# Side-chain swaps in a minibinder against TsaE

The target is the tRNA threonylcarbamoyladenosine biosynthesis protein TsaE, from Bacteroidota.

Target sequence: MMLKASSLAELDEIAKRIIDCSKEKKVILFYGEMGAGKTTLIKIICKLLKVEDLTSSPTFSLVNEYYSPLLEESVYHFDFYRVDEEEEAMDMGVEDYFYSDSYCLVEWPEKIPNLLPESYVTVRVEQKAEERIYTIQ

Starting binder sequence: SEEEARRFLRDLFRDYGLDPEAERRIMEDLARGEFDAKRFMRQLYYYIMKAAERIDPEDLREIRQRIHDFQLELRREAARR

A model of the two together, with the target as the first chain:
Amino acid sequence: MMLKASSLAELDEIAKRIIDCSKEKKVILFYGEMGAGKTTLIKIICKLLKVEDLTSSPTFSLVNEYYSPLLEESVYHFDFYRVDEEEEAMDMGVEDYFYSDSYCLVEWPEKIPNLLPESYVTVRVEQKAEERIYTIQ
Amino acid sequence: SEEEARRFLRDLFRDYGLDPEAERRIMEDLARGEFDAKRFMRQLYYYIMKAAERIDPEDLREIRQRIHDFQLELRREAARR
């Protein structure tokens, strides 16, 4: 499905739709160019899930772990931008997280194509003129 | 198949001395209803996530590679049917 937003208020509705579409497939892959708005959308999703930061000392980590009192479970945010080899992600145990039944919000999934689970939700973010296009599949 | 999953689980746990109680619980779940490859893999990855700190790092890397390879094999089987 394709959704459009040109304001932050409209982004909340897109984030709600993404959450609704992902209840059965909690691994969500975010595609789009640098600066397209993927991280902003992820932050809004995390806010809607009422997450709290469990990590107090981030140091070049590929994964940030949050806790959602609303869901009573962890929410994980991955950013593979700096990954050169898929093996780095396999060695940190990314597949453990993908099969955990917790939300996994993944930036730069094209860096780990062979480690992706069998099923997931895809969110593609594109900037067109004064609006952003969100394709959810 | 269920038989392949049972064999894989038994061999993996034997080869690395993993917790026999966890093996038993996963085996019991395999006996419930029709084989669910996704559920089997989820239980296995969950065990590894919880046990990772107690496993030698070199063994853990090998274990994760074997699980990854088996998971791909199950996917290929499902795609053929």

All structures and binding outcomes here are computed predictions, and none has been measured.

1. What happens when the binder's methionine 49, in helix 3, is swapped to histidine? Predicted affinity rises sharply. Met49 lies against the target's Asp96 and Tyr97, and histidine keeps both contacts while adding a hydrogen bond to Asp96. A ring that can both pack and donate a hydrogen bond seems to suit this acidic spot better than methionine does. This variant becomes the current lead.

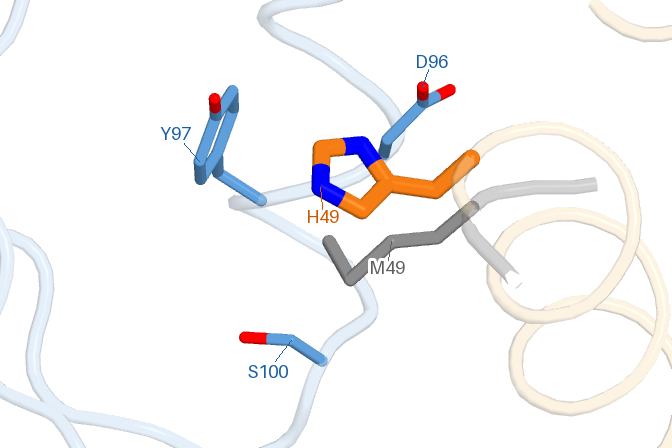
Methionine 49 to histidine near the target's Asp96, Tyr97 and Ser100, with the old side chain gray, the new one orange and target residues blue. Each close-up shows one of several predicted models, with close polar atoms joined by dashes; a bond that most other predictions lack is treated as absent in the text.

2. How does the binder respond to glutamine 65 to arginine, in helix 4? It is predicted to bind more weakly. Gln65 only grazes the target's Met90, whereas arginine rests against it. Elsewhere, the binder's Arg61 gains packing with Asp91, its Gln71 a hydrogen bond to Tyr99, and its Arg75 a salt bridge with Glu118. These gains do not explain the decline, and the swap is dropped.

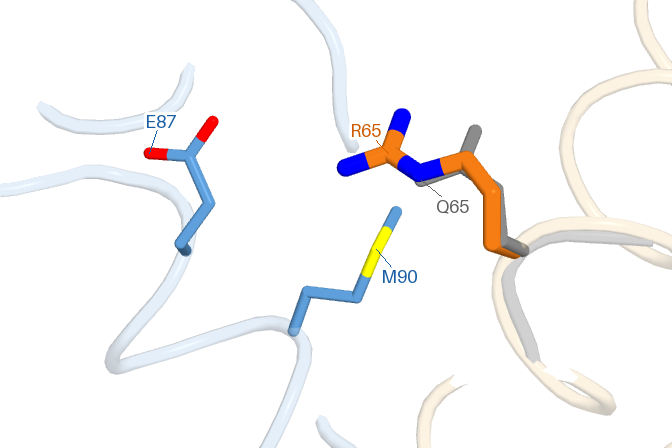
Glutamine 65 to arginine, beside the target's Glu87 and Met90.

3. What about two swaps in helix 4, arginine 61 to serine and arginine 75 to tyrosine? Predicted affinity falls steeply. In the current lead, Arg61 forms a salt bridge with the target's Asp91, while Arg75 hydrogen-bonds to the backbone of Leu116 and lies along Pro117 and Glu118. The variant cannot be placed reliably on the target, so its contacts are unknown. Losing two positive charges opposite an acidic surface is a plausible cause, but the swaps cannot be judged separately.

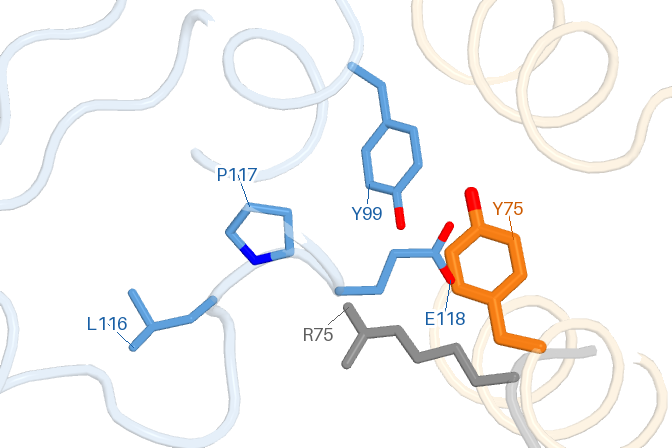
Arginine 75 to tyrosine, overlaid on the earlier pose near the target's Tyr99, Leu116, Pro117 and Glu118.

4. What comes of pairing arginine 64 to valine with arginine 75 to methionine? The variant is predicted to bind far more weakly. The binder's Arg64, also in helix 4, normally makes a salt bridge with the target's Asp96, hydrogen-bonds to the Asp91 backbone and sits against Gly93. Neither nonpolar replacement can offer arginine's charge or side-chain hydrogen bonds. That may be the trouble, though no dependable complex emerges to show it.

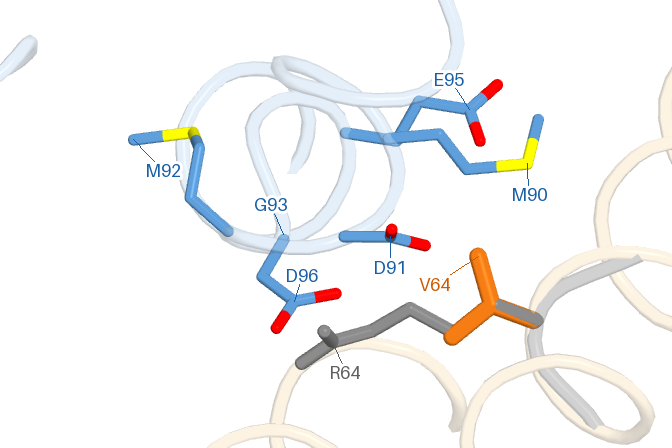
Arginine 64 to valine, overlaid on the earlier pose among the target's Met90, Asp91, Met92, Gly93, Glu95 and Asp96.

5. How does arginine 42 to tyrosine, in helix 3, fare? Predicted affinity drops a long way. Arg42 makes a salt bridge with Asp101 in a target loop. Tyrosine gives that up and spreads across Tyr99, Ser100 and Asp101, while the binder's Gln71 picks up a hydrogen bond to Tyr99. Touching more residues apparently does not make up for the lost charge pair.

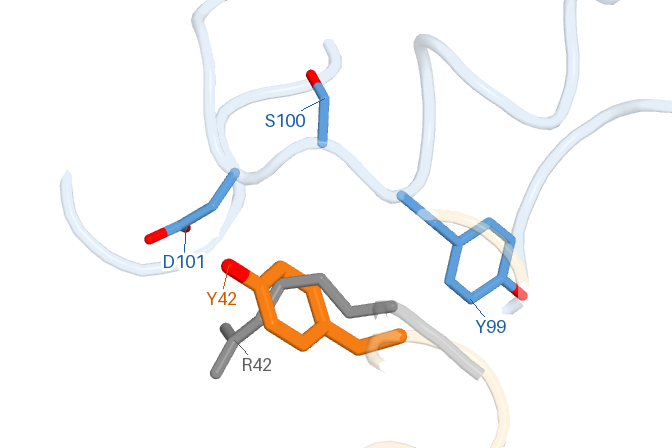
Arginine 42 to tyrosine, with the target's Tyr99, Ser100 and Asp101.

6. What follows from arginine 61 to lysine together with arginine 64 to asparagine? Binding is predicted to be much weaker. These binder arginines pair with the target's Asp91 and Asp96, respectively. Lysine keeps the charge at 61, but asparagine is neutral and much shorter, so it could not preserve the salt bridge from 64. The variant's position on the target is uncertain, and either swap could contribute.

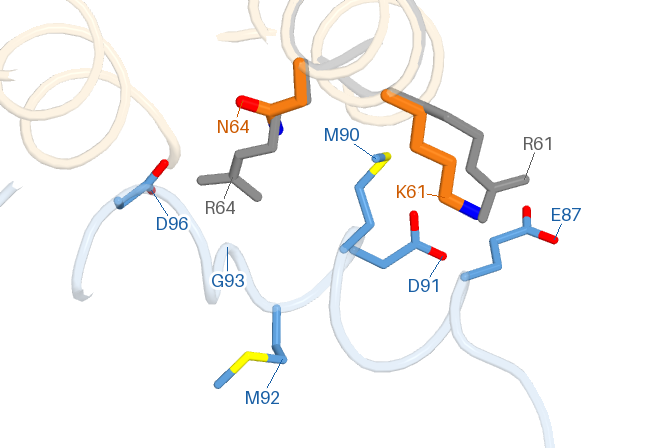
Arginine 61 to lysine and arginine 64 to asparagine, overlaid on the earlier pose near the target's Glu87, Met90, Asp91, Gly93 and Asp96.

7. And arginine 75 to phenylalanine, on its own? This brings a large fall in predicted affinity. Phenylalanine might cover the target's Pro117, but its ring cannot donate the hydrogen bond that Arg75 gives to the Leu116 backbone, and it has no charge to complement Glu118. Although the new contacts cannot be modelled with confidence, this single swap shows that position 75 matters to the prediction.

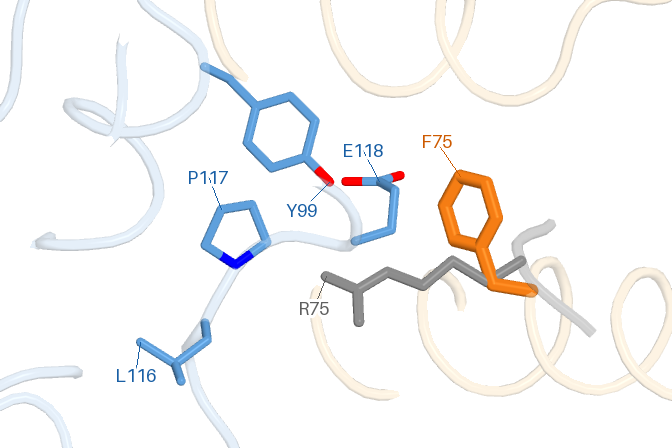
Arginine 75 to phenylalanine, near the target's Tyr99, Leu116, Pro117 and Glu118.

8. What do tyrosine 45 to arginine and arginine 75 to lysine do together? Predicted affinity falls heavily. The binder's Tyr45, in helix 3, lies across the target's Glu95, Asp96 and Tyr99. Arginine would bring a complementary charge there but remove the aromatic ring, while lysine at 75 has less reach and fewer hydrogen-bond donors than arginine. With no trustworthy model of the complex, the cause stays open.

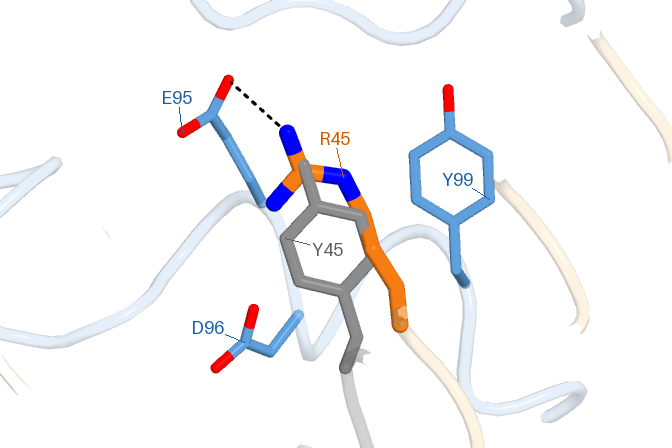
Tyrosine 45 to arginine, facing the target's Glu95, Asp96 and Tyr99.

9. What is the effect of lysine 38 to histidine plus arginine 42 to lysine, both in helix 3? The variant is predicted to bind more tightly. Lys38 has no lasting contact with the target in the current lead, but histidine settles against Tyr99 and hydrogen-bonds to Asp101. Lys42 keeps the salt bridge to Asp101 and also packs against it, and the binder's Gln71 gains a hydrogen bond to Tyr99. Engaging Asp101 from two positions may be what helps, though neither swap is tested alone. Both join His49 in the current lead.

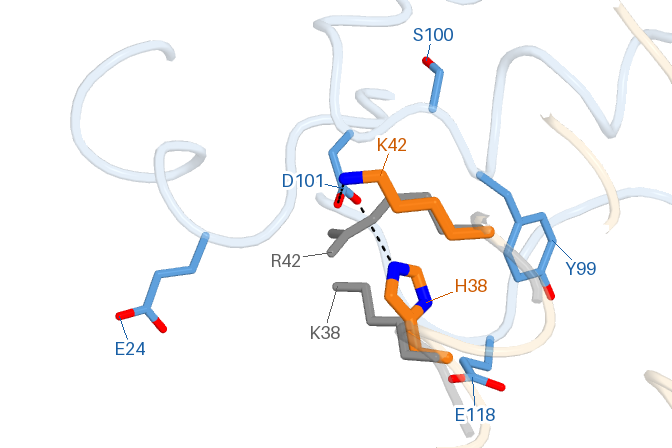
Lysine 38 to histidine and arginine 42 to lysine, with the target's Tyr99, Ser100, Asp101 and Glu118.

10. What does glutamine 65 to arginine do in this new background? Predicted affinity is essentially unchanged. Where glutamine merely brushes the target's Met90, arginine packs against it and forms a salt bridge with Glu87. Meanwhile, the binder's Arg61 trades its salt bridge with Asp91 for simple packing. The gain and loss may cancel, and the current lead keeps Gln65.

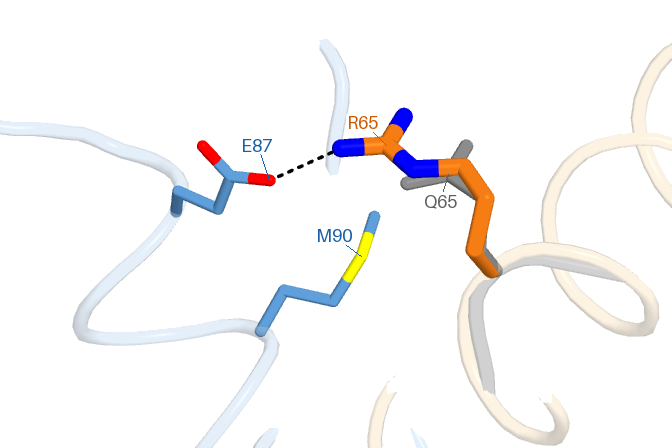
Glutamine 65 to arginine in the updated binder, beside the target's Glu87 and Met90.

11. How does arginine 64 to glutamine turn out? The binder is predicted to hold far more weakly. Arg64 lies over the target's Gly93 and pairs with Asp96. Glutamine is polar, but shorter and uncharged, and the variant has no reliable placement. Valine and asparagine here came with second swaps, so this is the clearest hint that position 64 needs a long, positive side chain.

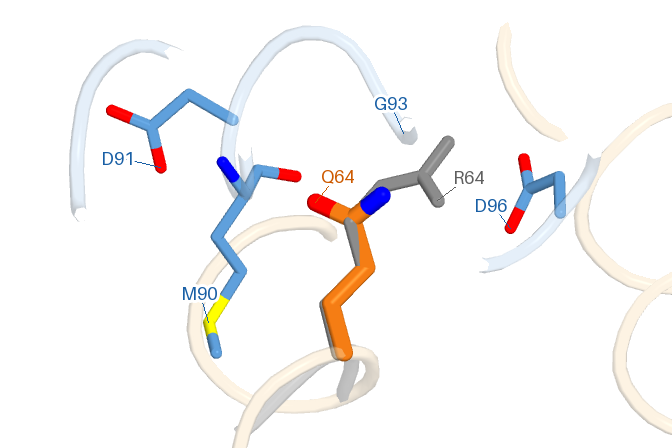
Arginine 64 to glutamine, overlaid on the earlier pose near the target's Met90, Asp91, Gly93 and Asp96.

12. What if two starting residues return, through lysine 42 to arginine and histidine 49 to methionine? Predicted affinity declines sharply. Arg42 makes the same kinds of contact with the target's Asp101 as lysine, and the binder's Arg61 adds packing with Asp91. Met49 still touches Asp96 and Tyr97 but lacks the hydrogen bond to Asp96. Given the first variant, that loss is the likelier cause, although an effect at 42 cannot be excluded.

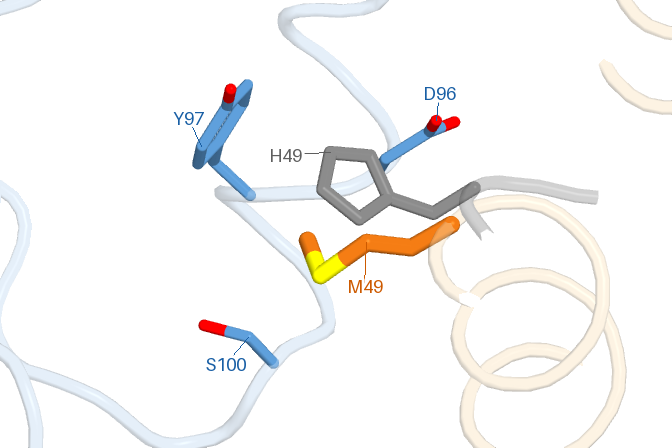
Histidine 49 to methionine, near the target's Asp96, Tyr97 and Ser100.

13. Where does arginine 61 to glutamate take the design? It is predicted to bind much more weakly. The salt bridge with the target's Asp91 disappears, and a negative carboxylate now sits close to that aspartate. An attraction has probably become a repulsion.

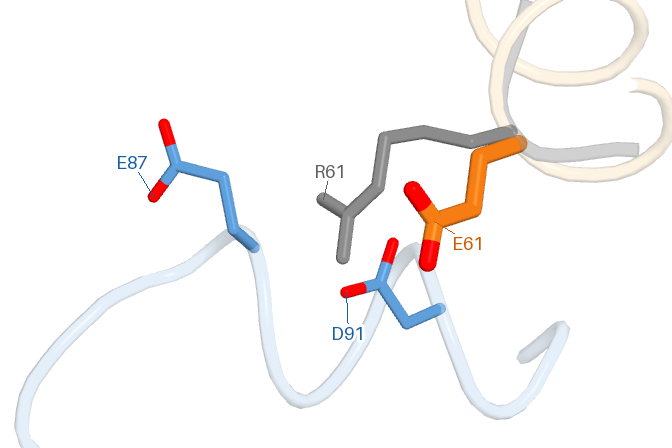
Arginine 61 to glutamate, with the target's Glu87 and Asp91.

14. What about methionine 41 to glutamate, in helix 3? The loss in predicted affinity is large. Both side chains lie against the target's Tyr99, but glutamate brings a negative charge to an aromatic contact on an already acidic face, which likely suits it poorly. Farther away, the binder's Arg75 loses its hydrogen bond to the Leu116 backbone and its contact with Pro117, so the effect may extend beyond position 41.

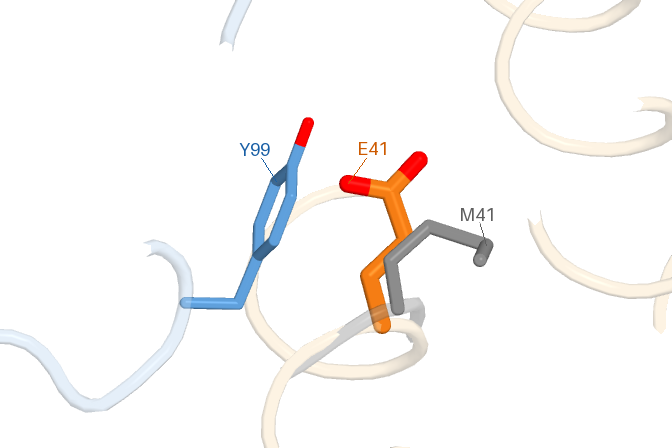
Methionine 41 to glutamate, beside the target's Tyr99.

15. How do tyrosine 45 to valine and glutamine 65 to valine fare together? Predicted binding weakens greatly. In the current lead, Tyr45 hydrogen-bonds to the target's Glu95 as well as covering Glu95, Asp96 and Tyr99, whereas Gln65 hardly reaches Met90. Small, nonpolar valine therefore has more to replace at 45. Still, the modelled complex is unreliable, and valine's low helix propensity could matter at either site.

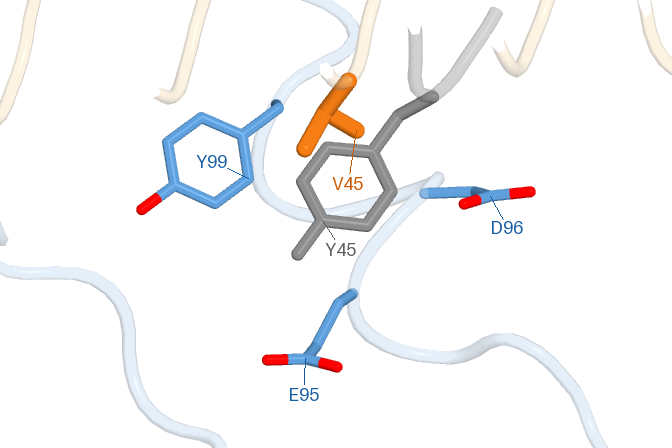
Tyrosine 45 to valine, facing the target's Glu95, Asp96 and Tyr99.

16. What happens with arginine 61 to asparagine? Predicted affinity falls markedly. The short, neutral amide makes only glancing contact with the target's Asp91, where arginine forms a salt bridge. There is no like-charge repulsion here, as there is with glutamate, so simply losing arginine's reach and charge appears costly.

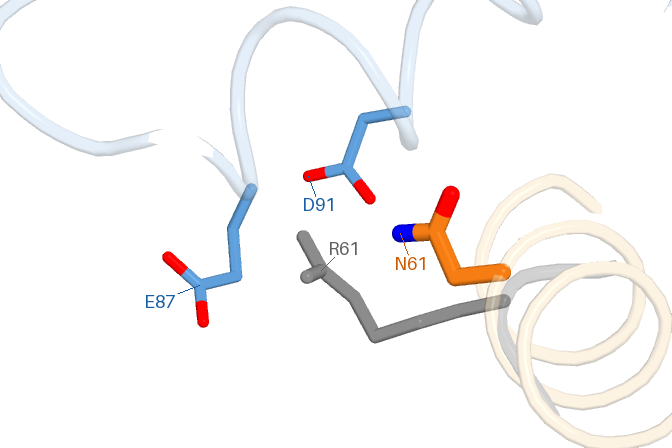
Arginine 61 to asparagine, with the target's Glu87 and Asp91.

17. How does the design respond to glutamine 71 to lysine, in helix 4? It is predicted to bind far more weakly. Gln71 hydrogen-bonds to the target's Glu95 and Tyr99. Lysine forms a salt bridge with Glu95 and still rests against Tyr99, but loses the hydrogen bond to that tyrosine. The binder's His38 gains packing and a hydrogen bond with Glu118, its His68 touches Asn114, and its Arg75 leaves Pro117. The amide's link to two residues may be worth more than a charge pair, though these mixed changes do not fully explain the size of the fall.

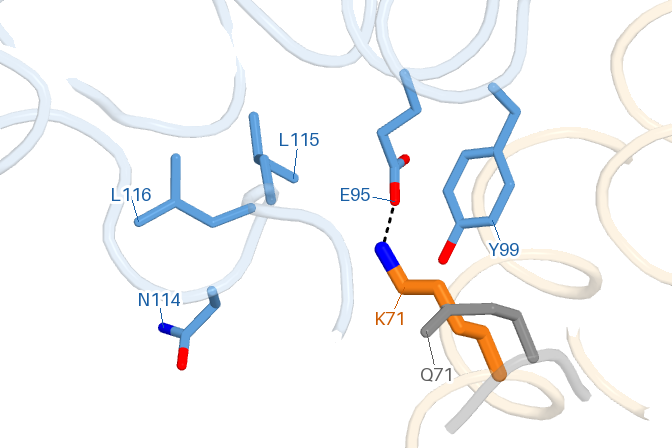
Glutamine 71 to lysine, among the target's Glu95, Tyr99, Asn114, Leu115 and Leu116.

The best design overall is variant 9, which carries methionine 49 to histidine, lysine 38 to histidine and arginine 42 to lysine. Its interface is modelled with confidence, and it is predicted to bind far more tightly than the starting binder.

Final binder sequence: SEEEARRFLRDLFRDYGLDPEAERRIMEDLARGEFDAHRFMKQLYYYIHKAAERIDPEDLREIRQRIHDFQLELRREAARR

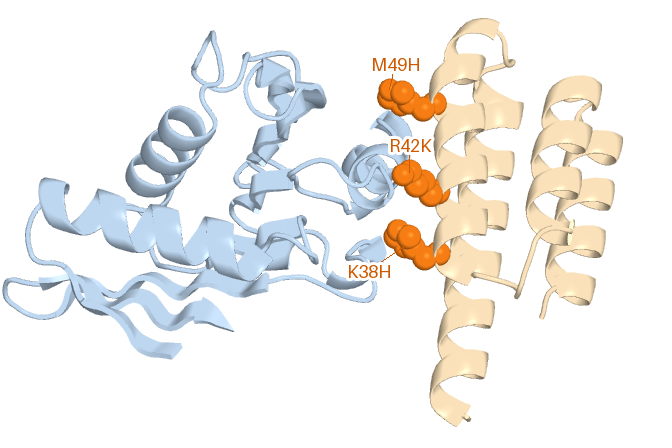
The final complex, with the target pale blue, the binder pale orange and the side chains that differ from the start as orange spheres.

Against this acidic face of TsaE, the predictions favor well-placed positive charges and hydrogen-bond donors. On binder helix 3, that means histidine at 49 for the target's Asp96 and Tyr97, and His38 with Lys42 for Asp101. The binder's Met41 and Tyr45 supply uncharged packing around the target's Tyr99.

On helix 4, the predictions favor arginines at 61, 64 and 75, reaching the target's Asp91, Asp96 and the Leu116 to Glu118 loop, respectively. Glutamine at 71 links the target's Glu95 and Tyr99. The binder's His68 contacts Met90 and Glu95 but is never varied.

The predictions argue against glutamate at binder positions 41 or 61, short neutral residues at 61 or 64, and aromatic rings at 42 or 75. They also give no support to adding positive charge wherever it fits: arginine at 65 and lysine at 71 can each form a new salt bridge, yet neither raises predicted affinity.